Engineer: The target is an endonuclease domain-containing protein from Francisella.

Target sequence: MTEVFNKQSTKDKRRKLRANQTVAERKLWSCIRKDALGVRVRRQYGVGEYIVDFYIPTLKLAIEIDGDSHFTTDARQYDLVREDYMSSIGIRTIRYKNDDVINNIDSVFADLLKIVESNLSY

Starting minibinder: PDPPLLRRLRRLARMFRGRGRPEAEEIAKRYTARVEEYLRAGGGTPEENRREFRRLAIAFMREVARALQ

Here is the predicted structure of the unmutated complex.
Amino acid sequence: MTEVFNKQSTKDKRRKLRANQTVAERKLWSCIRKDALGVRVRRQYGVGEYIVDFYIPTLKLAIEIDGDSHFTTDARQYDLVREDYMSSIGIRTIRYKNDDVINNIDSVFADLLKIVESNLSY
Amino acid sequence: PDPPLLRRLRRLARMFRGRGRPEAEEIAKRYTARVEEYLRAGGGTPEENRREFRRLAIAFMREVARALQ
Repeated sequence: MTEVFNKQSTKDKRRKLRANQTVAERKLWSCIRKDALGVRVRRQYGVGEYIVDFYIPTLKLAIEIDGDSHFTTDARQYDLVREDYMSSIGIRTIRYKNDDVINNIDSVFADLLKIVESNLSY
Repeated sequence: PDPPLLRRLRRLARMFRGRGRPEAEEIAKRYTARVEEYLRAGGGTPEENRREFRRLAIAFMREVARALQ
């Protein structure tokens, strides 16, 4: 009974985390779509065998929203392999926490504006 | 047809209004007015317009990023 209850509690936690990631993805997209940043942003963009949440081609910049599910060593190693591949083909990755996108979208948007402005100034 | 920067600024003003960010909304409206004035004065060549809109976009993004912090 305890093991079954713990598994059910873990399933509920993962379901809530994935739902929050979906909410965060939609919220960020609503802010950056239609060239709101002054550059084209692609959503759910394929890079090799990976899919990134958002991609800015002119900056070769991937934008990822990370949930709290990166606790295991296996998840951390997968992220390292993914990042190494992106870097090897000249793609930078910037990551925002799920909670920051949901609860602090203005700071996320301001950070993205600074990144774009920095590239346009040069 | 409106240039991309003008459409962007108008959309951002509406977005900031919907989020209750009056300082950022006002910045977007000020830059909208600057673009409209530039165009009303006749603008420039395509290259001159590209340069001016880039300058205005950079200035706008700096002001808004500061206001959102």

Analyst: Every structure and outcome here is a computed prediction, not an experimental measurement.

Engineer: Could Arg54 to Leu and Ala57 to Gln, both in the binder's third helix, boost binding?

Analyst: Yes, they are predicted to boost it. Arg54 hydrogen-bonds to the backbone of target Leu120, whereas leucine lies against target Leu120 and Tyr122, a plausible nonpolar match. Binder position 57 has no steady contact before or after, but neither edit can be credited alone. Both carry forward in the best design so far.

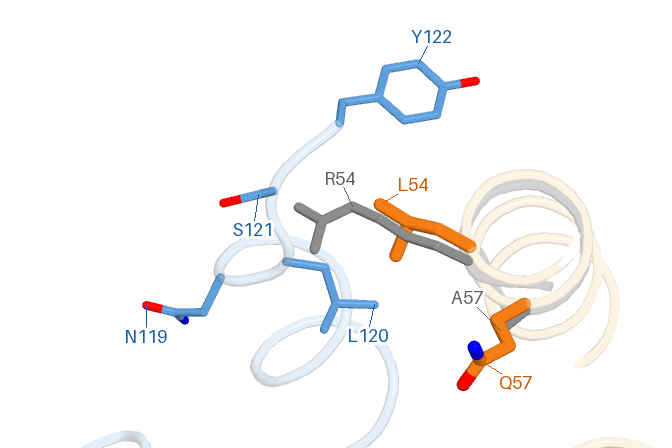
Arg54 to Leu and Ala57 to Gln near target Leu120 and Tyr122, with old side chains gray, new ones orange and target residues blue. The close-ups each come from a single predicted structure, whose polar contacts are dashed; only those that persist from model to model count as bonds in the text.

Engineer: Do Arg8 to Ile, in the first helix, and Met61 to Pro, in the third, undermine that design?

Analyst: Yes, severely, and no reliable bound structure is predicted. Arg8 hydrogen-bonds to the target backbone at Asp35, Ala36 and Leu37, which isoleucine's side chain cannot do. Met61 rests on target Leu113, Val116, Glu117 and Leu120, and proline tends to break helices. Either edit could be responsible.

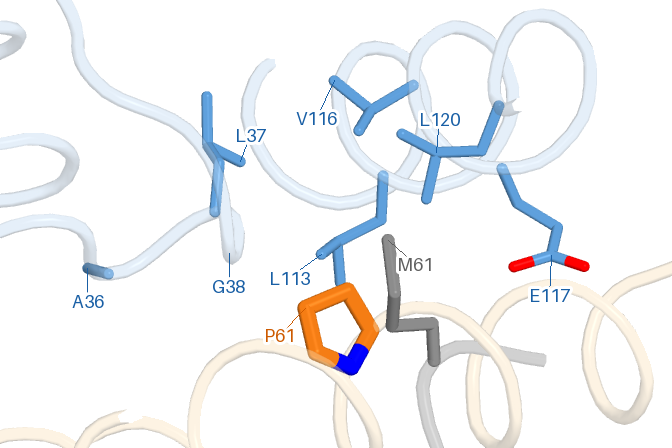
Met61 to Pro, with target Leu113, Val116, Glu117 and Leu120.

Engineer: Will Arg19 to Asn and Ile58 to Tyr let the binder engage the target more strongly?

Analyst: No, far less strongly in the prediction, which finds no convincing placement. In the best design so far, first-helix Arg19 hydrogen-bonds to target Ser30, and third-helix Ile58 touches target Glu117. Asparagine may be too short or tyrosine too bulky, but their effects can't be separated.

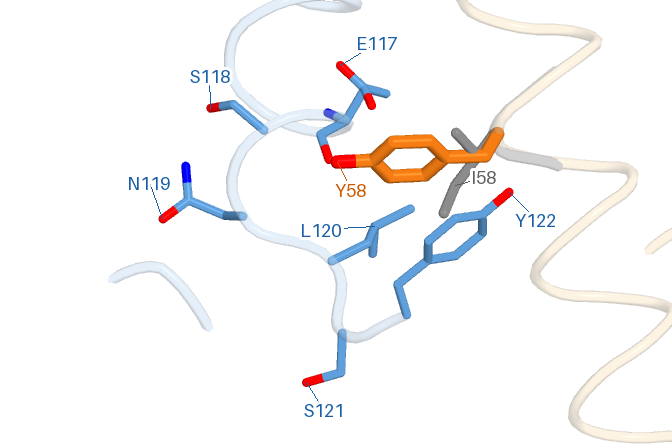
Ile58 to Tyr, laid onto the earlier design's pose near target Glu117 and Leu120.

Engineer: Could Leu68 to Ile, at the end of the third helix, boost affinity?

Analyst: No, predicted affinity falls. Isoleucine keeps leucine's contacts with target Asp106 and Phe109 and adds Ala110, so the contacts don't explain the loss. Its branching close to the backbone may suit the helix less well.

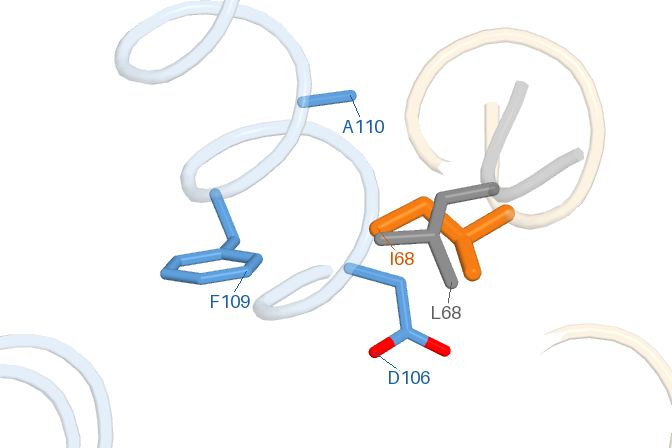
Leu68 to Ile beside target Asp106, Phe109 and Ala110.

Engineer: Does Leu68 to Asn undermine what the best design so far does well?

Analyst: Yes, it is predicted to undermine it badly, leaving the binder's position uncertain. A short polar amide is probably a poor substitute for leucine against the ring of target Phe109.

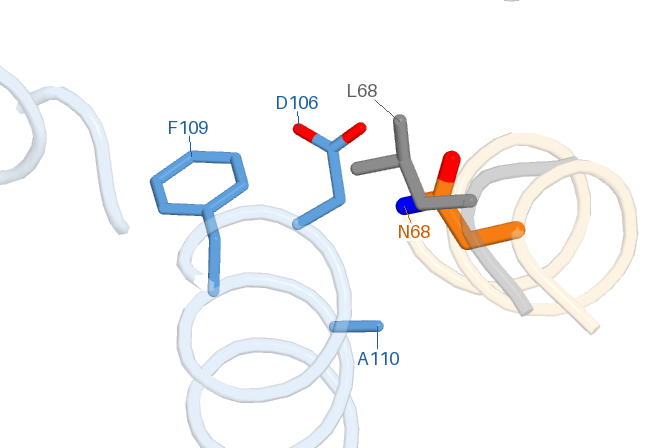
Leu68 to Asn, laid onto the earlier design's pose beside target Asp106, Phe109 and Ala110.

Engineer: Will Gln69 to Phe, at the binder's last residue, make it engage more strongly?

Analyst: No, it is expected to engage far less strongly. Glutamine only grazes target Ala110 and Lys114, while phenylalanine settles against Lys114. That doesn't account for so large a drop, though a hydrophobic ring may be poorly sheltered at the chain's end.

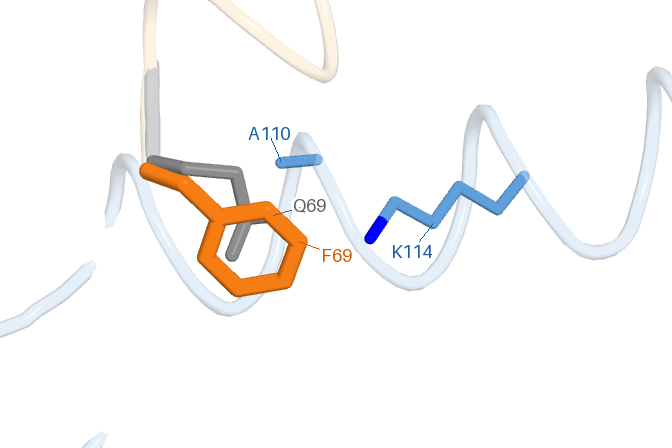
Gln69 to Phe near target Ala110 and Lys114.

Engineer: Could Leu68 to Tyr boost binding?

Analyst: No, modelled binding drops sharply. Tyrosine retains target Asp106 and Phe109 and reaches Ala110. Elsewhere, binder Gln57 gains a hydrogen bond to the backbone of target Gly38, but binder Arg8 loses its bonds to target Ala36 and Leu37, and binder Met15 leaves target Cys31. The larger ring may shift the whole binder.

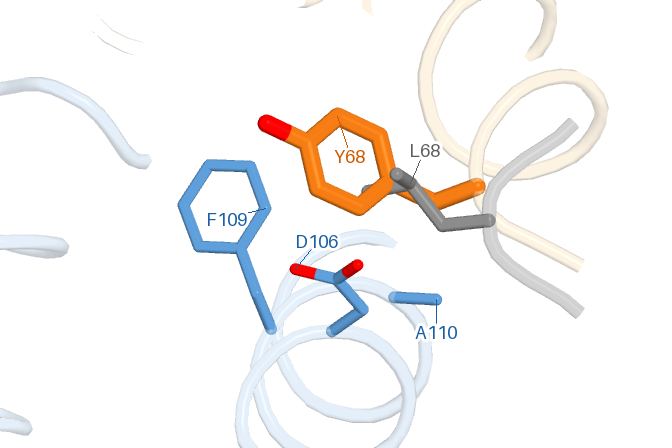
Leu68 to Tyr beside target Asp106, Phe109 and Ala110.

Engineer: Does Ala65 to Leu, in the third helix, undermine the interface?

Analyst: Yes, the prediction is far worse. Alanine sits against target Ala110 and Lys114. Leucine adds target Leu113, but binder Ile58 loses touch with target Glu117. A bulky, branched side chain here may change how the helix seats.

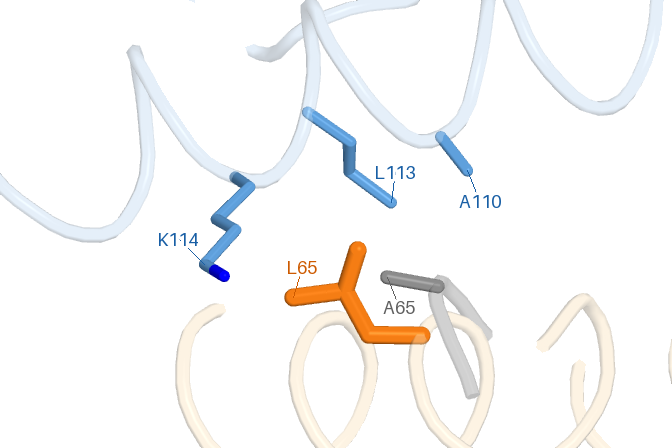
Ala65 to Leu among target Ala110, Leu113 and Lys114.

Engineer: Will Arg8 to Lys together with Ala65 to Leu give a stronger hold?

Analyst: No, the computed hold is much weaker, with no dependable binding arrangement. Lysine keeps the charge but may not reproduce arginine's bonds to the target loop around Ala36. Since Ala65 to Leu is very damaging alone, lysine's share is unclear.

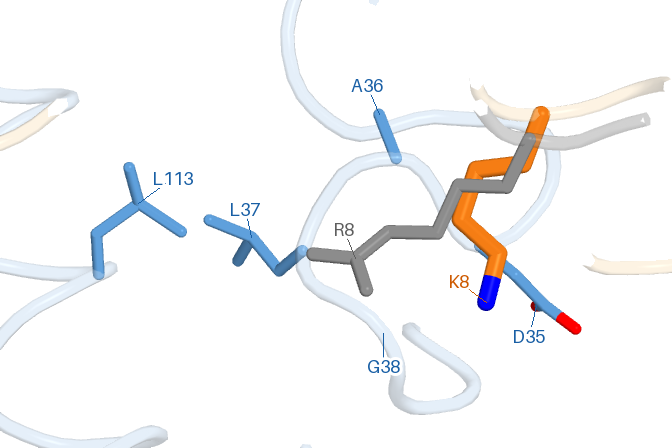
Arg8 to Lys near target Asp35, Ala36, Leu37 and Gly38.

Engineer: Could Leu54 to Arg with Gln69 to Arg boost affinity?

Analyst: No, the pair is predicted to reduce it. Arg54 recovers its bond to the backbone of target Leu120 but gives up Tyr122. Binder Arg69 only brushes target Lys114, whose positive charge it shares. Either change could contribute.

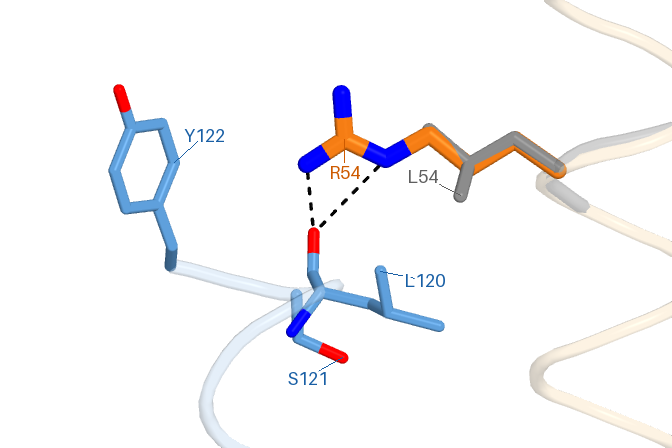
Leu54 to Arg beside target Leu120, Ser121 and Tyr122.

Engineer: Does Arg8 to Phe undermine the best design so far?

Analyst: Yes, it lowers predicted binding. The ring lies against target Ala36, Leu37 and Gly38, but arginine's hydrogen bonds are gone. This stretch of target backbone seems to prefer a hydrogen-bond donor to a large nonpolar group.

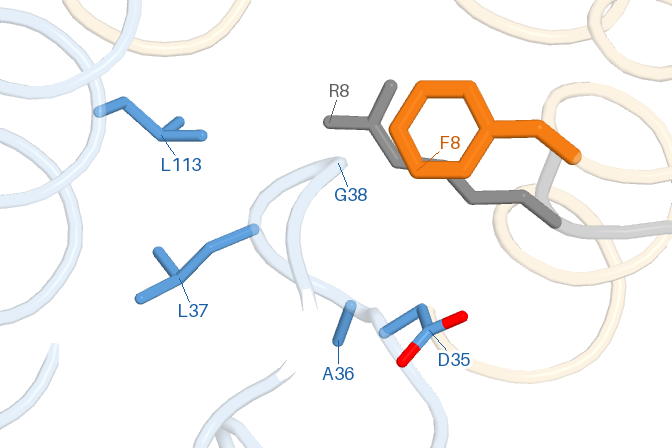
Arg8 to Phe near target Asp35, Ala36, Leu37 and Gly38.

Engineer: Will Leu54 to His let the binder engage more strongly?

Analyst: No, about as strongly in the prediction, so leucine stays. Histidine loses target Tyr122 but keeps Leu120 and hydrogen-bonds to its backbone. Binder Arg62 also gains a bond to target Ser121, and binder Gln69 meets target Lys114. These gains may offset the loss.

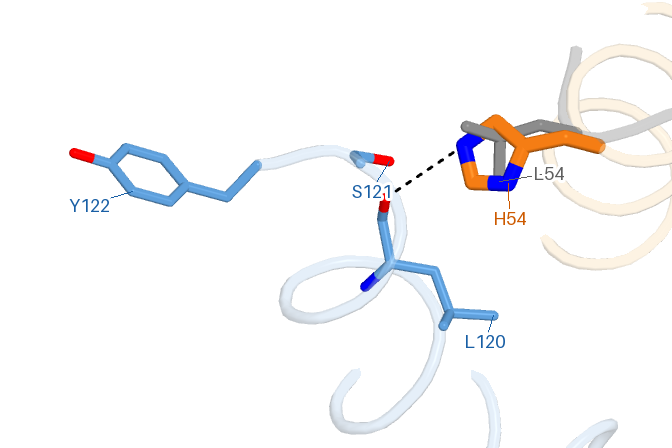
Leu54 to His beside target Leu120, Ser121 and Tyr122.

Engineer: Could Arg8 to Ala and Ala65 to Arg boost binding?

Analyst: No, predicted binding stays level, and neither is kept. Ala8 gives up the bonds to the target loop, while Arg65 adds contact with target Leu113. Binder Arg11 gains bonds to the backbone of target Ser30 and Arg33, despite nearing the latter's positive charge, and binder Leu54 leaves target Tyr122. Gains and losses may cancel. Arginine's flexibility might let it fit at position 65 where leucine struggles.

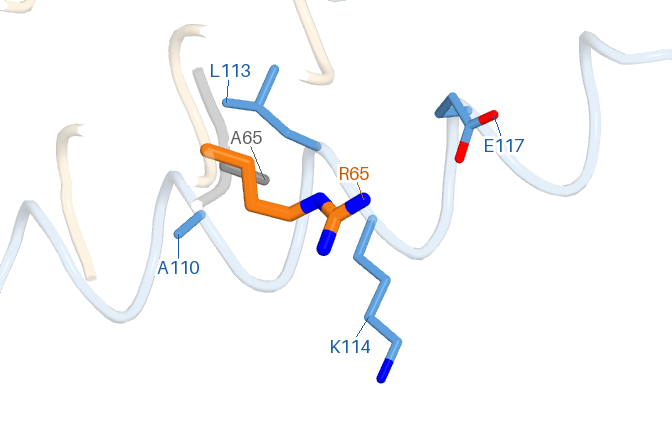
Ala65 to Arg among target Ala110, Leu113, Lys114 and Glu117.

Engineer: Does Leu54 to Glu undermine the binder's hold?

Analyst: Yes, the modelled hold weakens. Leucine lies against target Leu120 and Tyr122, whereas glutamate hardly reaches Leu120. A carboxylate probably suits that largely nonpolar patch poorly.

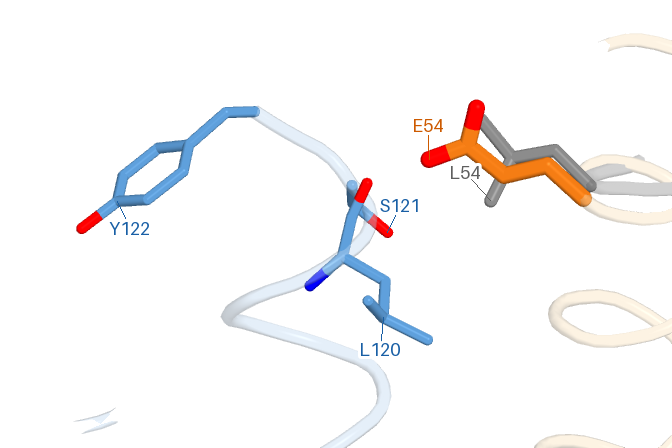
Leu54 to Glu beside target Leu120, Ser121 and Tyr122.

Engineer: Will Arg62 to Tyr, in the third helix, strengthen engagement?

Analyst: No, it is predicted to be far weaker, and no trustworthy complex emerges. Arg62 lies against target Glu117 and forms a salt bridge with it. Neutral tyrosine can't replace that charge pairing, which likely explains the loss.

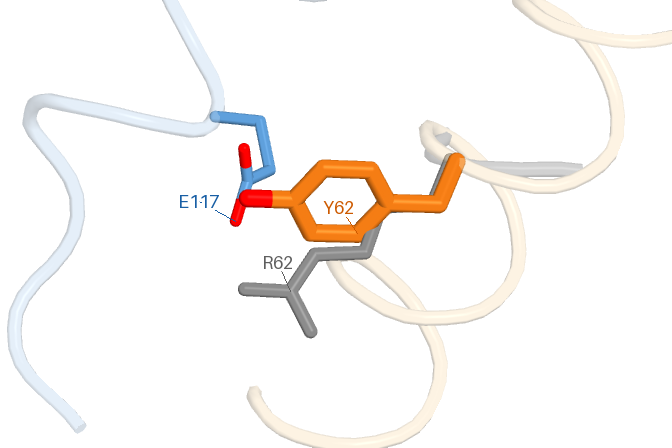
Arg62 to Tyr, laid onto the earlier design's pose beside target Glu117.

Engineer: Could Arg8 to Gln boost affinity?

Analyst: Yes, predicted affinity rises, making this the best design so far. Glutamine drops arginine's bonds to target Asp35 and Leu37 but keeps the one to Ala36 and nestles against that residue. Binder Arg11 gains bonds to the backbone of target Ser30 and Arg33, and binder Leu12 reaches target Phe109. A shorter, neutral donor may let the first helix settle better.

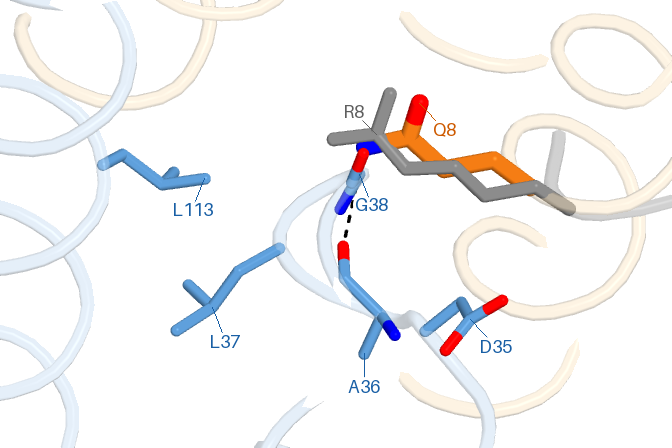
Arg8 to Gln near target Asp35, Ala36, Leu37 and Gly38.

Engineer: Does Met61 to Asn undermine what that design does well?

Analyst: Yes, computed binding declines. Methionine spans target Leu113, Val116 and Glu117. Asparagine still touches Glu117 and bonds to the backbone of Leu113, but that apparently doesn't repay the lost nonpolar contact.

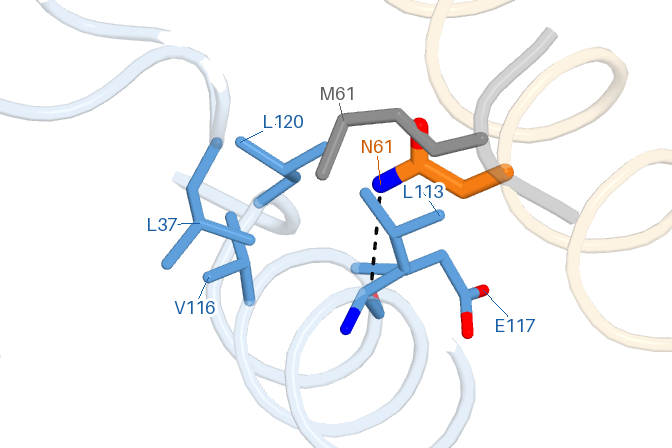
Met61 to Asn among target Leu113, Val116 and Glu117.

Engineer: Will Met61 to Leu let the binder engage more strongly?

Analyst: No, it is expected to engage about as strongly, so methionine stays. Leucine keeps only target Glu117, and binder Val64 loses target Leu113, while binder Gln8 gains a bond to the backbone of target Leu37. Set beside asparagine, this suggests that nonpolar character matters more here than the exact contacts.

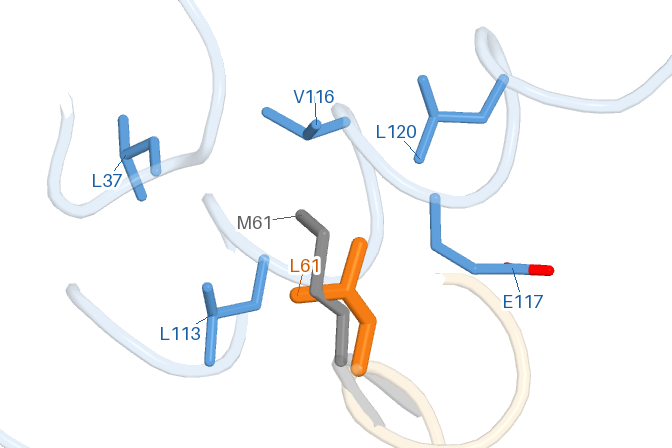
Met61 to Leu among target Leu113, Val116 and Glu117.

Engineer: Which design is best overall?

Analyst: The one carrying Arg8 to Gln, Arg54 to Leu and Ala57 to Gln, which is predicted to bind better than the start and has a confidently modelled interface.

Final sequence: PDPPLLRQLRRLARMFRGRGRPEAEEIAKRYTARVEEYLRAGGGTPEENRREFLRLQIAFMREVARALQ

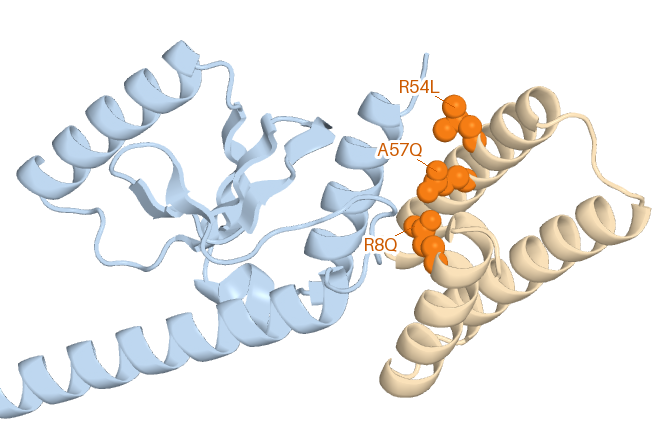
The whole final complex, with the target pale blue, the binder pale orange and side chains that differ from the start as orange spheres.

Engineer: What does this target want from a binder?

Analyst: The predictions favor two helices that combine nonpolar contact with polar anchors. From the binder's first helix, Leu12, Met15 and Phe16 gather on target Phe109. From the third, Ile58, Met61, Val64, Ala65 and Leu68 follow the target helix from Asp106 to Leu120. Salt bridges join binder Arg21 to target Asp106 and binder Arg62 to target Glu117.

Among the binder residues tried, the predictions favor glutamine at 8 to bond with the target loop, leucine or histidine at 54, methionine or leucine at 61, arginine at 62 and leucine at 68. Alanine suits 65, though arginine is tolerated alongside alanine at 8.

They disfavor phenylalanine at 8 or 69, glutamate at 54, asparagine at 61, tyrosine at 62, leucine at 65 and every replacement tried at 68. Touching more of the target is no guarantee of better predicted binding, since a local gain can come with losses elsewhere along the interface.